The target was small ribosomal subunit protein bS16.

Target sequence: MAVKVRLLRGGRKGSPCYSIVAAASSSPRDGKFFEKLGVYHPMLKSENEKRFVVDEARVLHWFSCGAQPTDRVIKLLLNAKFALPEKIQKKWNLKMTKKTNKPKKKEKTA

Starting nanobody, numbered sequentially rather than by an antibody scheme: EVQLVESGGGVVQPGGSLRLSCVASRIDVSEDMMAWYRQTPGNQRDWLATIEDDGDINYADSVKGRFTVSRDNAKNTVYLQMNSLRPEDTALYYCRDDLYDYWGQGTLVTVSS

Computed backbone of the complex, before any changes:
């Protein structure tokens, strides 16, 4: 069973809002999840403390259970100065190093 | 430092179309949540659309069906195709990296006869 910590789109119409959730990797993006861990309001300015709010203890709990954050969640956590567990931080660092050393590939859009 | 440069604004008649471009540097548009906003005089910036790293796209109700977001990862560019333009679409249009709260300088779109 693969568990992801990911964004789930929600909130009011015309005002984008996301929940940070722990969910099965097979779940639809708007589907079921195990736990809501926080909220993300991209429309708010970066200095607004309500822009990105997470329950740190619950996020760390899910990471300790092997849940993998999506790249978006990692970026949000790092921007909020969240200290990632060592395994996740190392994996992220390696991924970023590999990307900066490669030419960009054309993406097939289909 | 991240740089976002919008272009493609101009004057167009009602019912017309424009395509805006946002060229990014020091970020990868395929990896971030990229968004378009607009601002009319005296008002706050309004969210229009977001394209996520996995290609999922969300639109504000006011532009759904008329505006289309796309990206060209090889050019590190995000586009806003605006169709069926109306006078109320007249605004300064901004590209933004929503994850990091980086803004471009904006490109002006004027819809008038």
């Amino acid at each position: 069973m693969a568990v992801k910590v990911r964004l789930l789109r929600g909130g009011r119409k015309g005002s984008p809002c996301y929940s940070i959730v722990a969910a099965a990797s097979s779940s639809p993006r708007d589907g079921k999840f195990f736990e809501k861990l926080g909220v993300y309001h991209p429309m708010l300015k970066s200095e607004n403390e309500k822009r990105f709010v997470v329950d740190e203890a619950r996020v760390l709990h899910w990471f300790s259970c092997g849940a993998q954050p999506t790249d978006r969640v990692i970026k949000l956590l790092l921007n909020a100065k969240f200290a990632l567990p060592e395994k996740i931080q190392k994996k992220w660092n390696l991924k970023m190093t590999k990307k900066t050393n490669k030419p960009k590939k054309k993406e097939k859009t289909a | 430092e991240v740089q976002l440069v919008e272009s493609g604004g101009g004057v167009v008649q009602p019912g017309g179309s424009l395509r805006l471009s946002c060229v990014a540097s020091r970020i990868d548009v395929s990896e971030d949540m990229m968004a378009w906003y607009r601002q009319t005089p005296g008002n706050q910036r309004d969210w229009l659309a977001t394209i996520e790293d996995d290609g999922d796209i969300n639109y504000a109700d006011s532009v759904k069906g008329r505006f289309t977001v796309s990206r060209d990862n090889a050019k590190n560019t995000v586009y806003l195709q605006m169709n069926s333009l109306r006078p109320e679409d007249t605004a300064l249009y901004y590209c933004r990296d929503d994850l990091y709260d980086y803004w471009g300088q904006g490109t002006l779109v004027t819809v008038s006869s």

All structures and binding outcomes described here are computed predictions, and none was measured in an experiment.

## Mutant 1: N58Y/R96K

The swaps N58Y in CDR2 and R96K in CDR3 gave a predicted gain over the starting design. Y58 still lay against target R9, although without the asparagine's hydrogen bond. K96 kept a hydrogen bond to the backbone of target P42, lost that to L44, and remained near the like-charged R51. Elsewhere, binder D101 settled against target R51 and binder W47 left target M43. An aromatic ring suits the flat guanidinium group of arginine, which may have helped, but neither swap was tested alone. Both were carried forward in the running best.

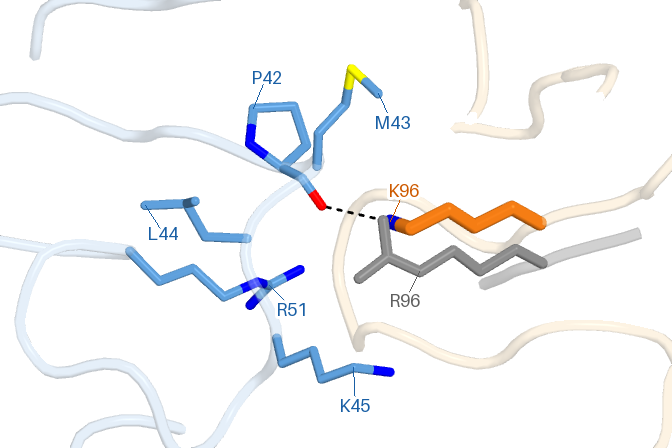
R96K near target P42, L44 and R51, with the old side chain in gray, the new one in orange and target residues in blue. Only one of the repeated predictions is pictured each time, with dashes for its possible hydrogen bonds; some don't hold up in repeat predictions, and the text doesn't count them.

## Mutant 2: K96F

With K96F in CDR3, the modelled interface deteriorated sharply, and the mutant could not be placed reliably on the target. Phenylalanine removed the positive charge near target R51, but it also lacks a side-chain donor for the backbone of target P42. That hydrogen bond, which arginine and lysine both made, probably mattered more than the charge repulsion.

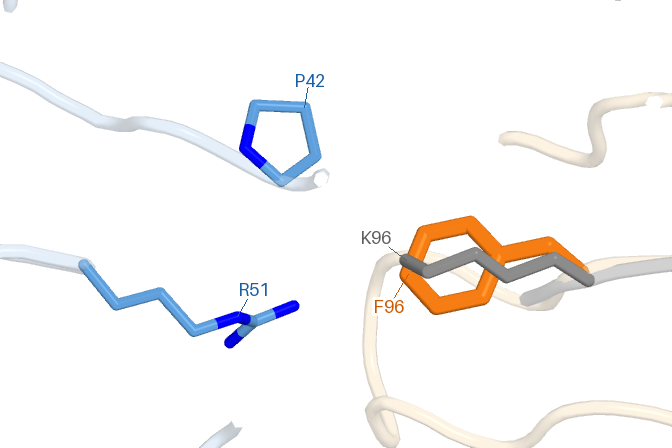
K96F laid onto the earlier design's pose, with target P42 and R51.

## Mutant 3: D53L/D54N

Pairing D53L with D54N in CDR2 brought a large predicted loss. In the running best, D53 had rested against target R72 and formed a salt bridge with it, while D54 bridged to target R29 and R72. The mutant had no dependable binding mode. Neutralizing adjacent acids that faced arginines was a plausible cause, though their shares could not be separated.

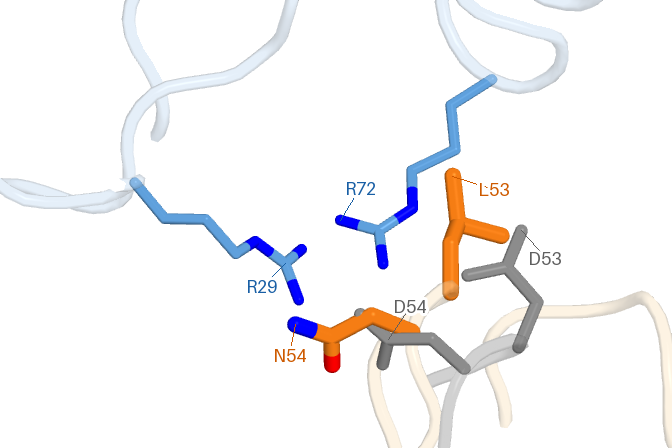
D53L/D54N superimposed on the earlier design's pose, beside target R29 and R72.

## Mutant 4: E52L/K96Y

E52L in CDR2 and K96Y in CDR3 together produced a large predicted loss. E52 had hydrogen-bonded to target Y18 and paired with target R29 and R72, none of which a leucine side chain can do. Tyrosine put a bulky ring where K96 had reached the backbone of target P42. No convincing complex emerged, and either swap could have been responsible.

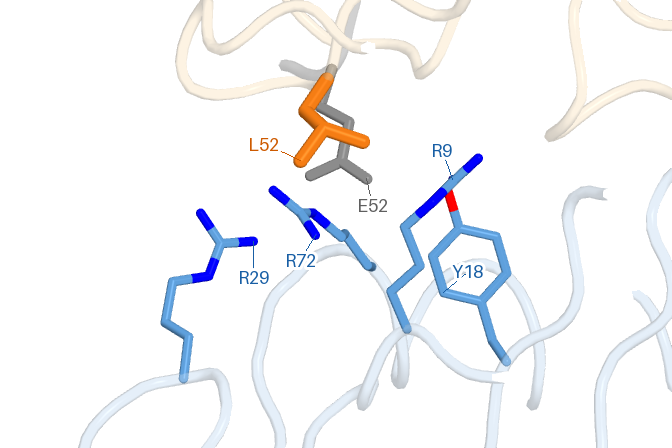
E52L laid onto the earlier design's pose, among target R9, Y18, R29 and R72.

## Mutant 5: D101L

The modelled interface deteriorated greatly with the single CDR3 swap D101L. D101 had nestled against target loop residues K45, S46 and R51 and hydrogen-bonded to the S46 backbone. The mutant's placement was uncertain, so its contacts could not be assessed. A flexible, branched hydrocarbon may have fitted this polar loop poorly while offering nothing to replace the aspartate's interactions.

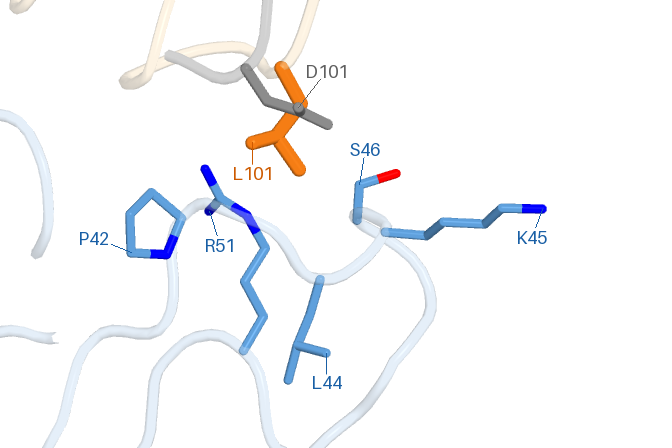
D101L beside target P42, K45, S46 and R51.

## Mutant 6: S30R/E52F

A predicted loss followed S30R in CDR1 combined with E52F in CDR2. S30 had made no lasting contact with the target, whereas E52 had engaged target Y18, R29 and R72. The mutant found no well-defined position. Removing an acid and adding a base probably both worked against such a positively charged surface.

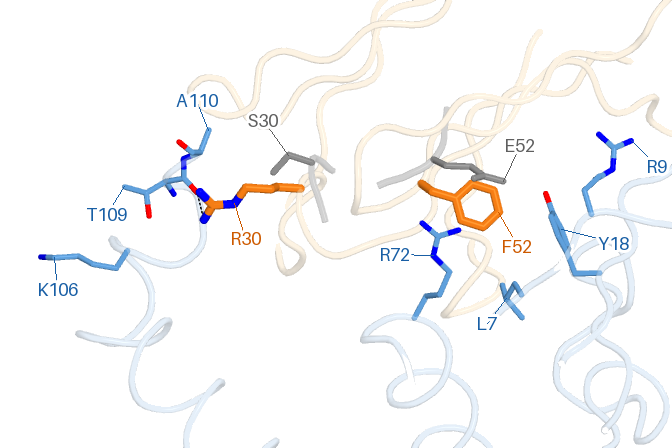
S30R/E52F with target residues including R9, Y18, R72 and K106.

## Mutant 7: Y58L/L99E

The combination of Y58L in CDR2 and L99E in CDR3 gave a large predicted loss. Y58 had covered target R9, and L99 had leaned on K75 and L76 in a target helix. No reliable arrangement was obtained. Despite the nearby lysine, glutamate may have been a poor match for the nonpolar surface of L76 and the K75 stem, although the lost ring at binder position 58 could also have contributed.

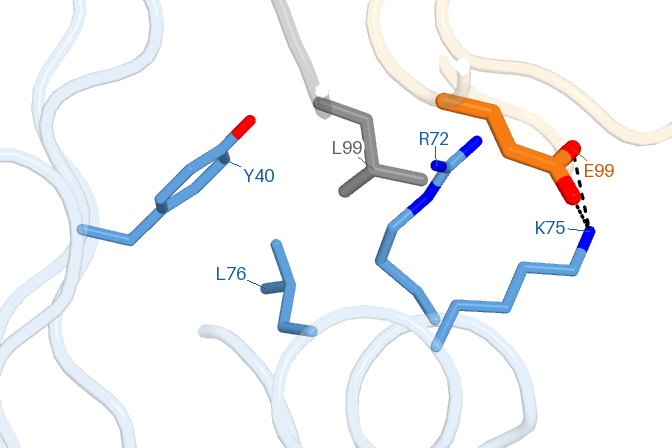
L99E near target Y40, R72, K75 and L76.

## Mutant 8: D53N/D98E

Although chemically conservative, D53N in CDR2 with D98E in CDR3 made the modelled interface deteriorate markedly. D53 had been salt-bridged to target R72. D98 had sat against target P42 while making backbone hydrogen bonds with target Y40 and R51. The mutant's orientation was unresolved. Asparagine removed a charge, and the longer glutamate may have disturbed a close fit of CDR3.

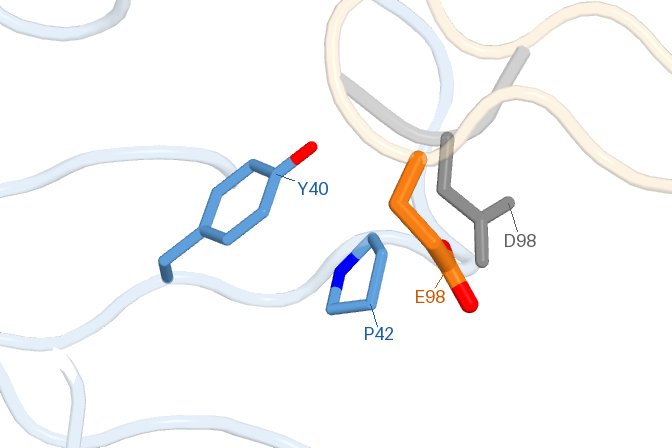
D98E beside target Y40 and P42.

## Mutant 9: Y58R

Y58R in CDR2 left the modelled interface about as good as that of the running best. R58 lay along target R9, as the tyrosine had, but brought like charges together. Binder D56 gained a salt bridge to target R9, and binder D54 lost its bridge to target R72. Arginines can stack, and the neighboring D56 may have offset their repulsion. Y58 was retained.

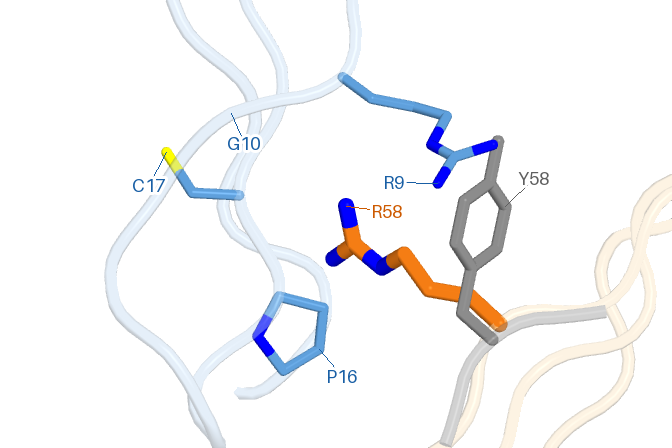
Y58R with target R9, G10, P16 and C17.

## Mutant 10: D28N/Y58Q

D28N in CDR1 together with Y58Q in CDR2 led to a predicted loss. Binder position 28 made no persistent contact in either form, and Q58 still touched target R9. However, the nanobody shifted: its Y37 met target P16, its E52 lost the hydrogen bond to target Y18 and its close fit against R72, and its D54 no longer paired with R72. The smaller surface of glutamine may have allowed this movement, but D28N also removed a negative charge.

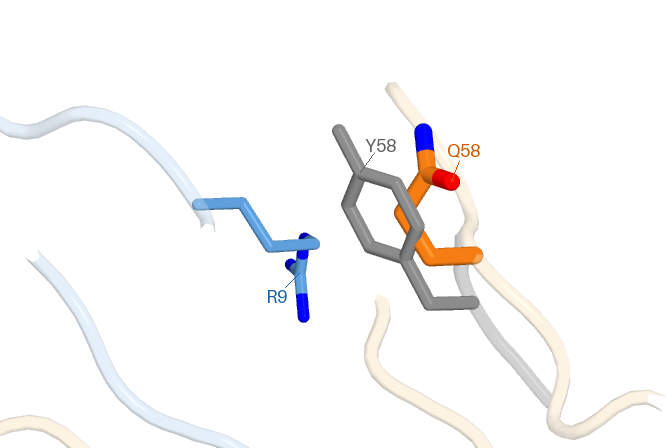
Y58Q next to target R9.

## Mutant 11: Y58F/D98L

The modelled interface deteriorated when Y58F in CDR2 was joined by D98L in CDR3. Phenylalanine preserved the ring that had faced target R9, whereas leucine replaced a short acid beside target Y40, P42 and R51. D98L was the more drastic chemical change and thus the likelier cause, but this double mutant had no trustworthy placement and could not settle the question.

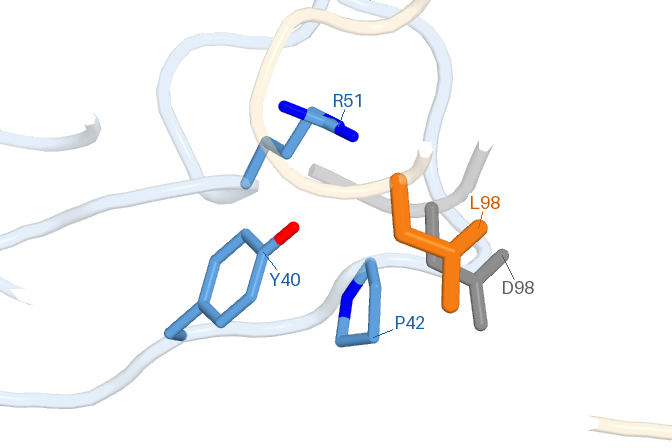
D98L near target Y40, P42 and R51.

## Mutant 12: Y58L/L99W

A large predicted loss came from Y58L in CDR2 with L99W in CDR3. Y58 had contacted target R9 and L99 had contacted target K75 and L76, but the mutant did not dock convincingly. Tryptophan may have been too large for the space beside the helix. Because mutant 7 also carried Y58L, neither result isolated the effect of replacing L99.

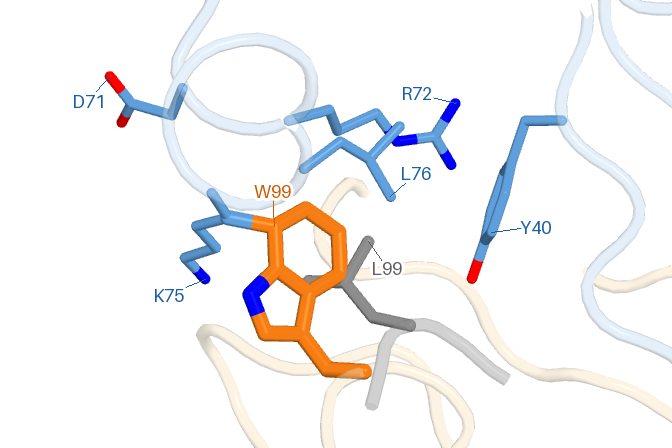
L99W with target Y40, R72, K75 and L76.

## Mutant 13: D54N/Y58D

The CDR2 swaps D54N/Y58D resulted in a predicted loss. D58 stayed against target R9 and formed new salt bridges with R9 and R29. Meanwhile, N54 had no stable contact where the aspartate had paired with target R29 and R72, and binder E52 lost its bridge to R29 and its close contact with R72. Moving the acid along CDR2 apparently did not make up for the original charge network and the ring.

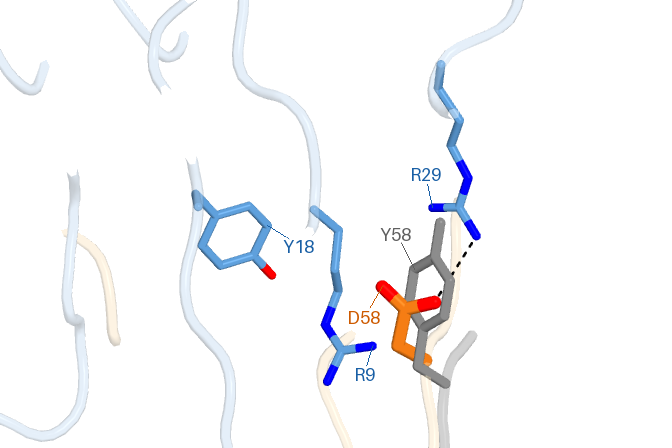
Y58D among target R9, Y18 and R29.

## Mutant 14: D28S/D53N

With D28S in CDR1 and D53N in CDR2, the modelled interface deteriorated. Binder position 28 again had no regular target partner. N53 remained against target R72, but with a hydrogen bond in place of the salt bridge, and binder E52 and D54 also loosened their hold on R72. This suggested that the arginine preferred a charged partner, although D28S was not excluded as a contributor.

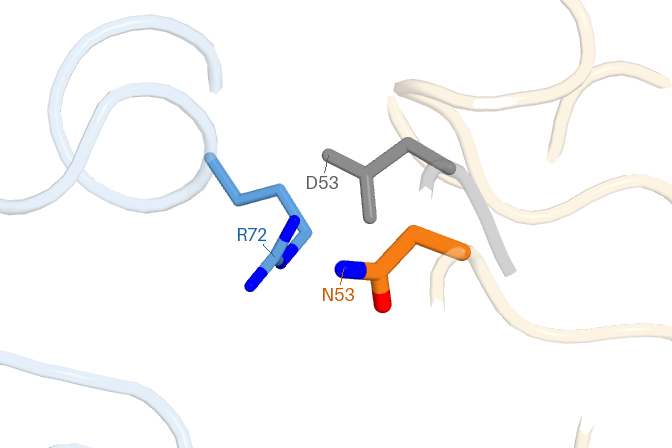
D53N beside target R72.

## Mutant 15: I27M/D56F

I27M in CDR1 and D56F in CDR2 improved the modelled interface. Neither residue at binder position 27 touched the target consistently. F56 exchanged the aspartate's salt bridge with target R29 for close contact with that arginine, plausibly a cation–π interaction. Binder T50 gained a hydrogen bond to target R9, binder L99 reached target R72, and binder E31 traded its backbone hydrogen bond with target K75 for a salt bridge. Some contact of binder E52 and D54 with R72 was lost. F56 was the likelier contributor, and both swaps entered the running best.

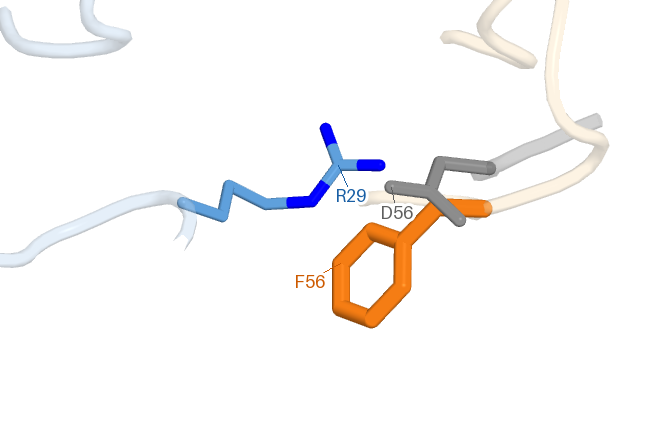
D56F next to target R29.

## Mutant 16: M33F

The CDR1 swap M33F gave neither a clear predicted gain nor a loss. Like methionine, F33 rested on target L7, Y18 and R72. Nearby polar contacts were reshuffled, with binder E31 and D32 losing salt bridges to target K75 and D32 gaining one to R72. The site seemed to accept either hydrophobic side chain, and M33 stayed.

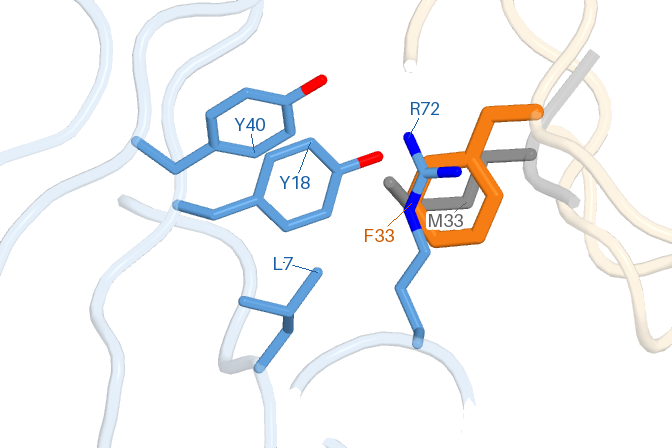
M33F with target L7, Y18, Y40 and R72.

## Mutant 17: D101P

D101P in CDR3 delivered a large predicted gain. The aspartate had touched target K45, hydrogen-bonded to S46 and formed a salt bridge with R51; proline simply fitted against S46 and R51. Binder E31 gained a backbone hydrogen bond to target R72, and binder E52 switched its salt bridge from target R29 to R9 and moved against Y18. Binder W47 left target R9 and K13. Given the earlier loss with leucine, hydrophobicity alone was an unlikely explanation, and the compact ring may instead have held CDR3 in a favorable shape. This mutant became the running best.

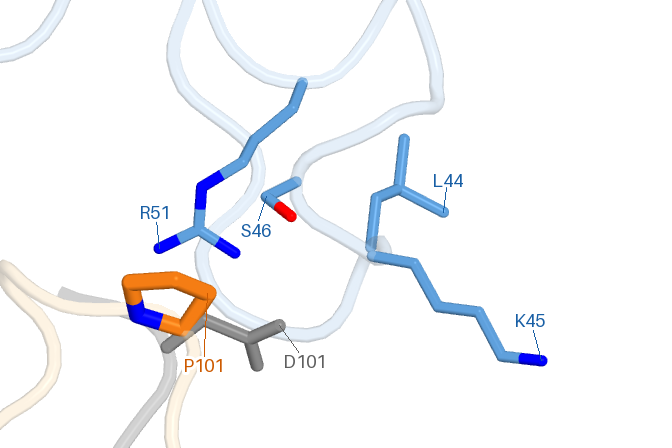
D101P beside target L44, K45, S46 and R51.

## Mutant 18: Y58R

Applied to the updated running best, Y58R in CDR2 caused a large predicted loss. Y58 had lain against target R9 and hydrogen-bonded to R29, whereas R58 bonded to target Y18 and the G10 backbone. Binder T50 lost its hydrogen bond to target R9, F56 parted from target R29, and P101 from target R51. The same swap had been neutral in mutant 9, possibly because binder D56 was then present to balance the added charge.

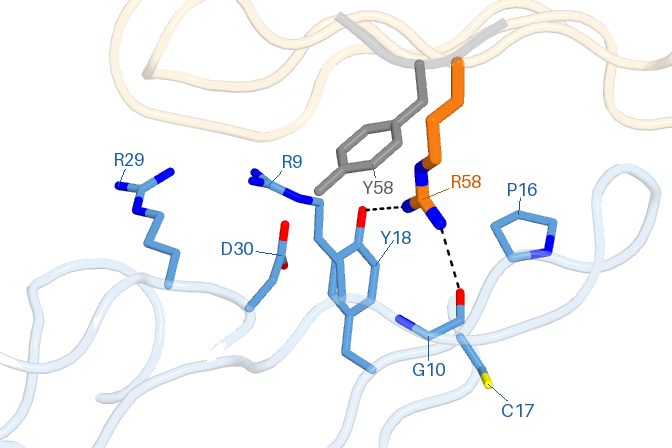
Y58R with target residues including R9, G10, Y18 and R29.

## Mutant 19: F56H

The modelled interface deteriorated severely with F56H in CDR2. Phenylalanine had rested on target R29, but histidine only grazed target R9, and the nanobody moved. Binder E31 lost its salt bridge to target K75, T50 its hydrogen bond to target R9, and E52 its close fit against target Y18. The smaller, more polar ring probably offered R29 neither the broad face of phenylalanine nor the negative charge of aspartate.

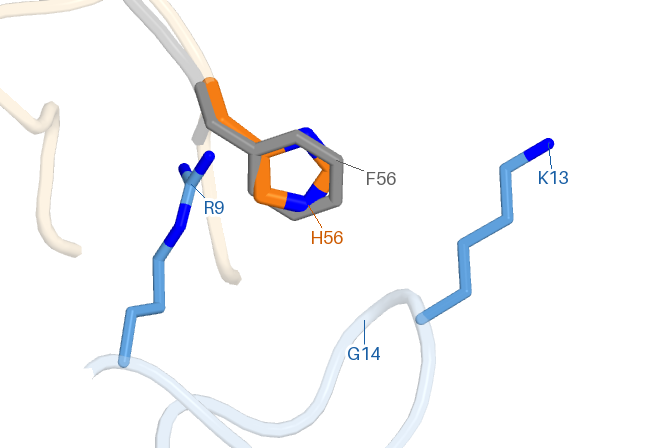
F56H near target R9, K13 and G14, with the old binder laid onto the new pose.

## Overall best design

Mutant 17, carrying I27M/D56F/N58Y/R96K/D101P, was the best design. It showed a large predicted gain over the start, and its interface was modelled with confidence.

Final sequence: EVQLVESGGGVVQPGGSLRLSCVASRMDVSEDMMAWYRQTPGNQRDWLATIEDDGFIYYADSVKGRFTVSRDNAKNTVYLQMNSLRPEDTALYYCKDDLYPYWGQGTLVTVSS

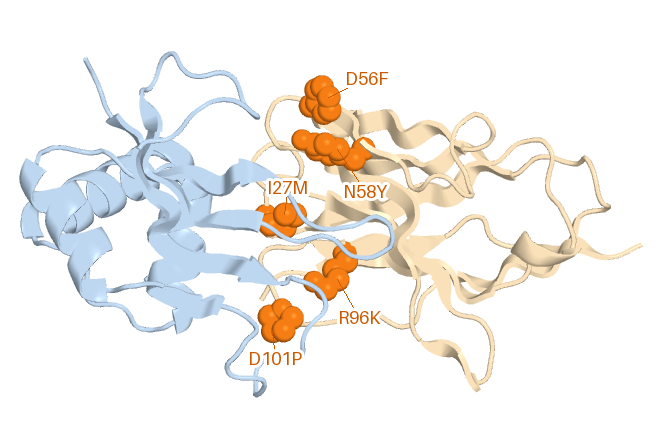
The whole final complex, with the target in pale blue, the binder in pale orange and side chains that differ from the start as orange spheres.

## What the predictions favored

Against this basic target, the predictions favored a mixture of acids and aromatic rings in CDR2. Binder E52, D53 and D54 paired with target R9, R72 and R29, respectively, while F56 lay against R29 and Y58 against R9. The case for those acids came only from double mutants. In CDR1, binder E31 and D32 met target K75, and methionine or phenylalanine at position 33 covered target L7, Y18 and R72.

In CDR3, the predictions favored lysine, or the original arginine, at position 96 to donate a hydrogen bond to the target P42 backbone, and a rigid proline at 101 against target S46 and R51. The short D98 beside target Y40 and P42 and the medium-sized, nonpolar L99 against target K75 and L76 seemed worth keeping, though neither was changed alone.

The swaps to avoid, by these predictions, were neutral replacements at binder positions 52 to 54, an aromatic ring at 96, leucine at 101, histidine at 56, and arginine at 58 in a design carrying F56 and P101. Extra salt bridges did not guarantee a predicted gain, and the later improvements both replaced an aspartate with a ring that fitted against a target arginine.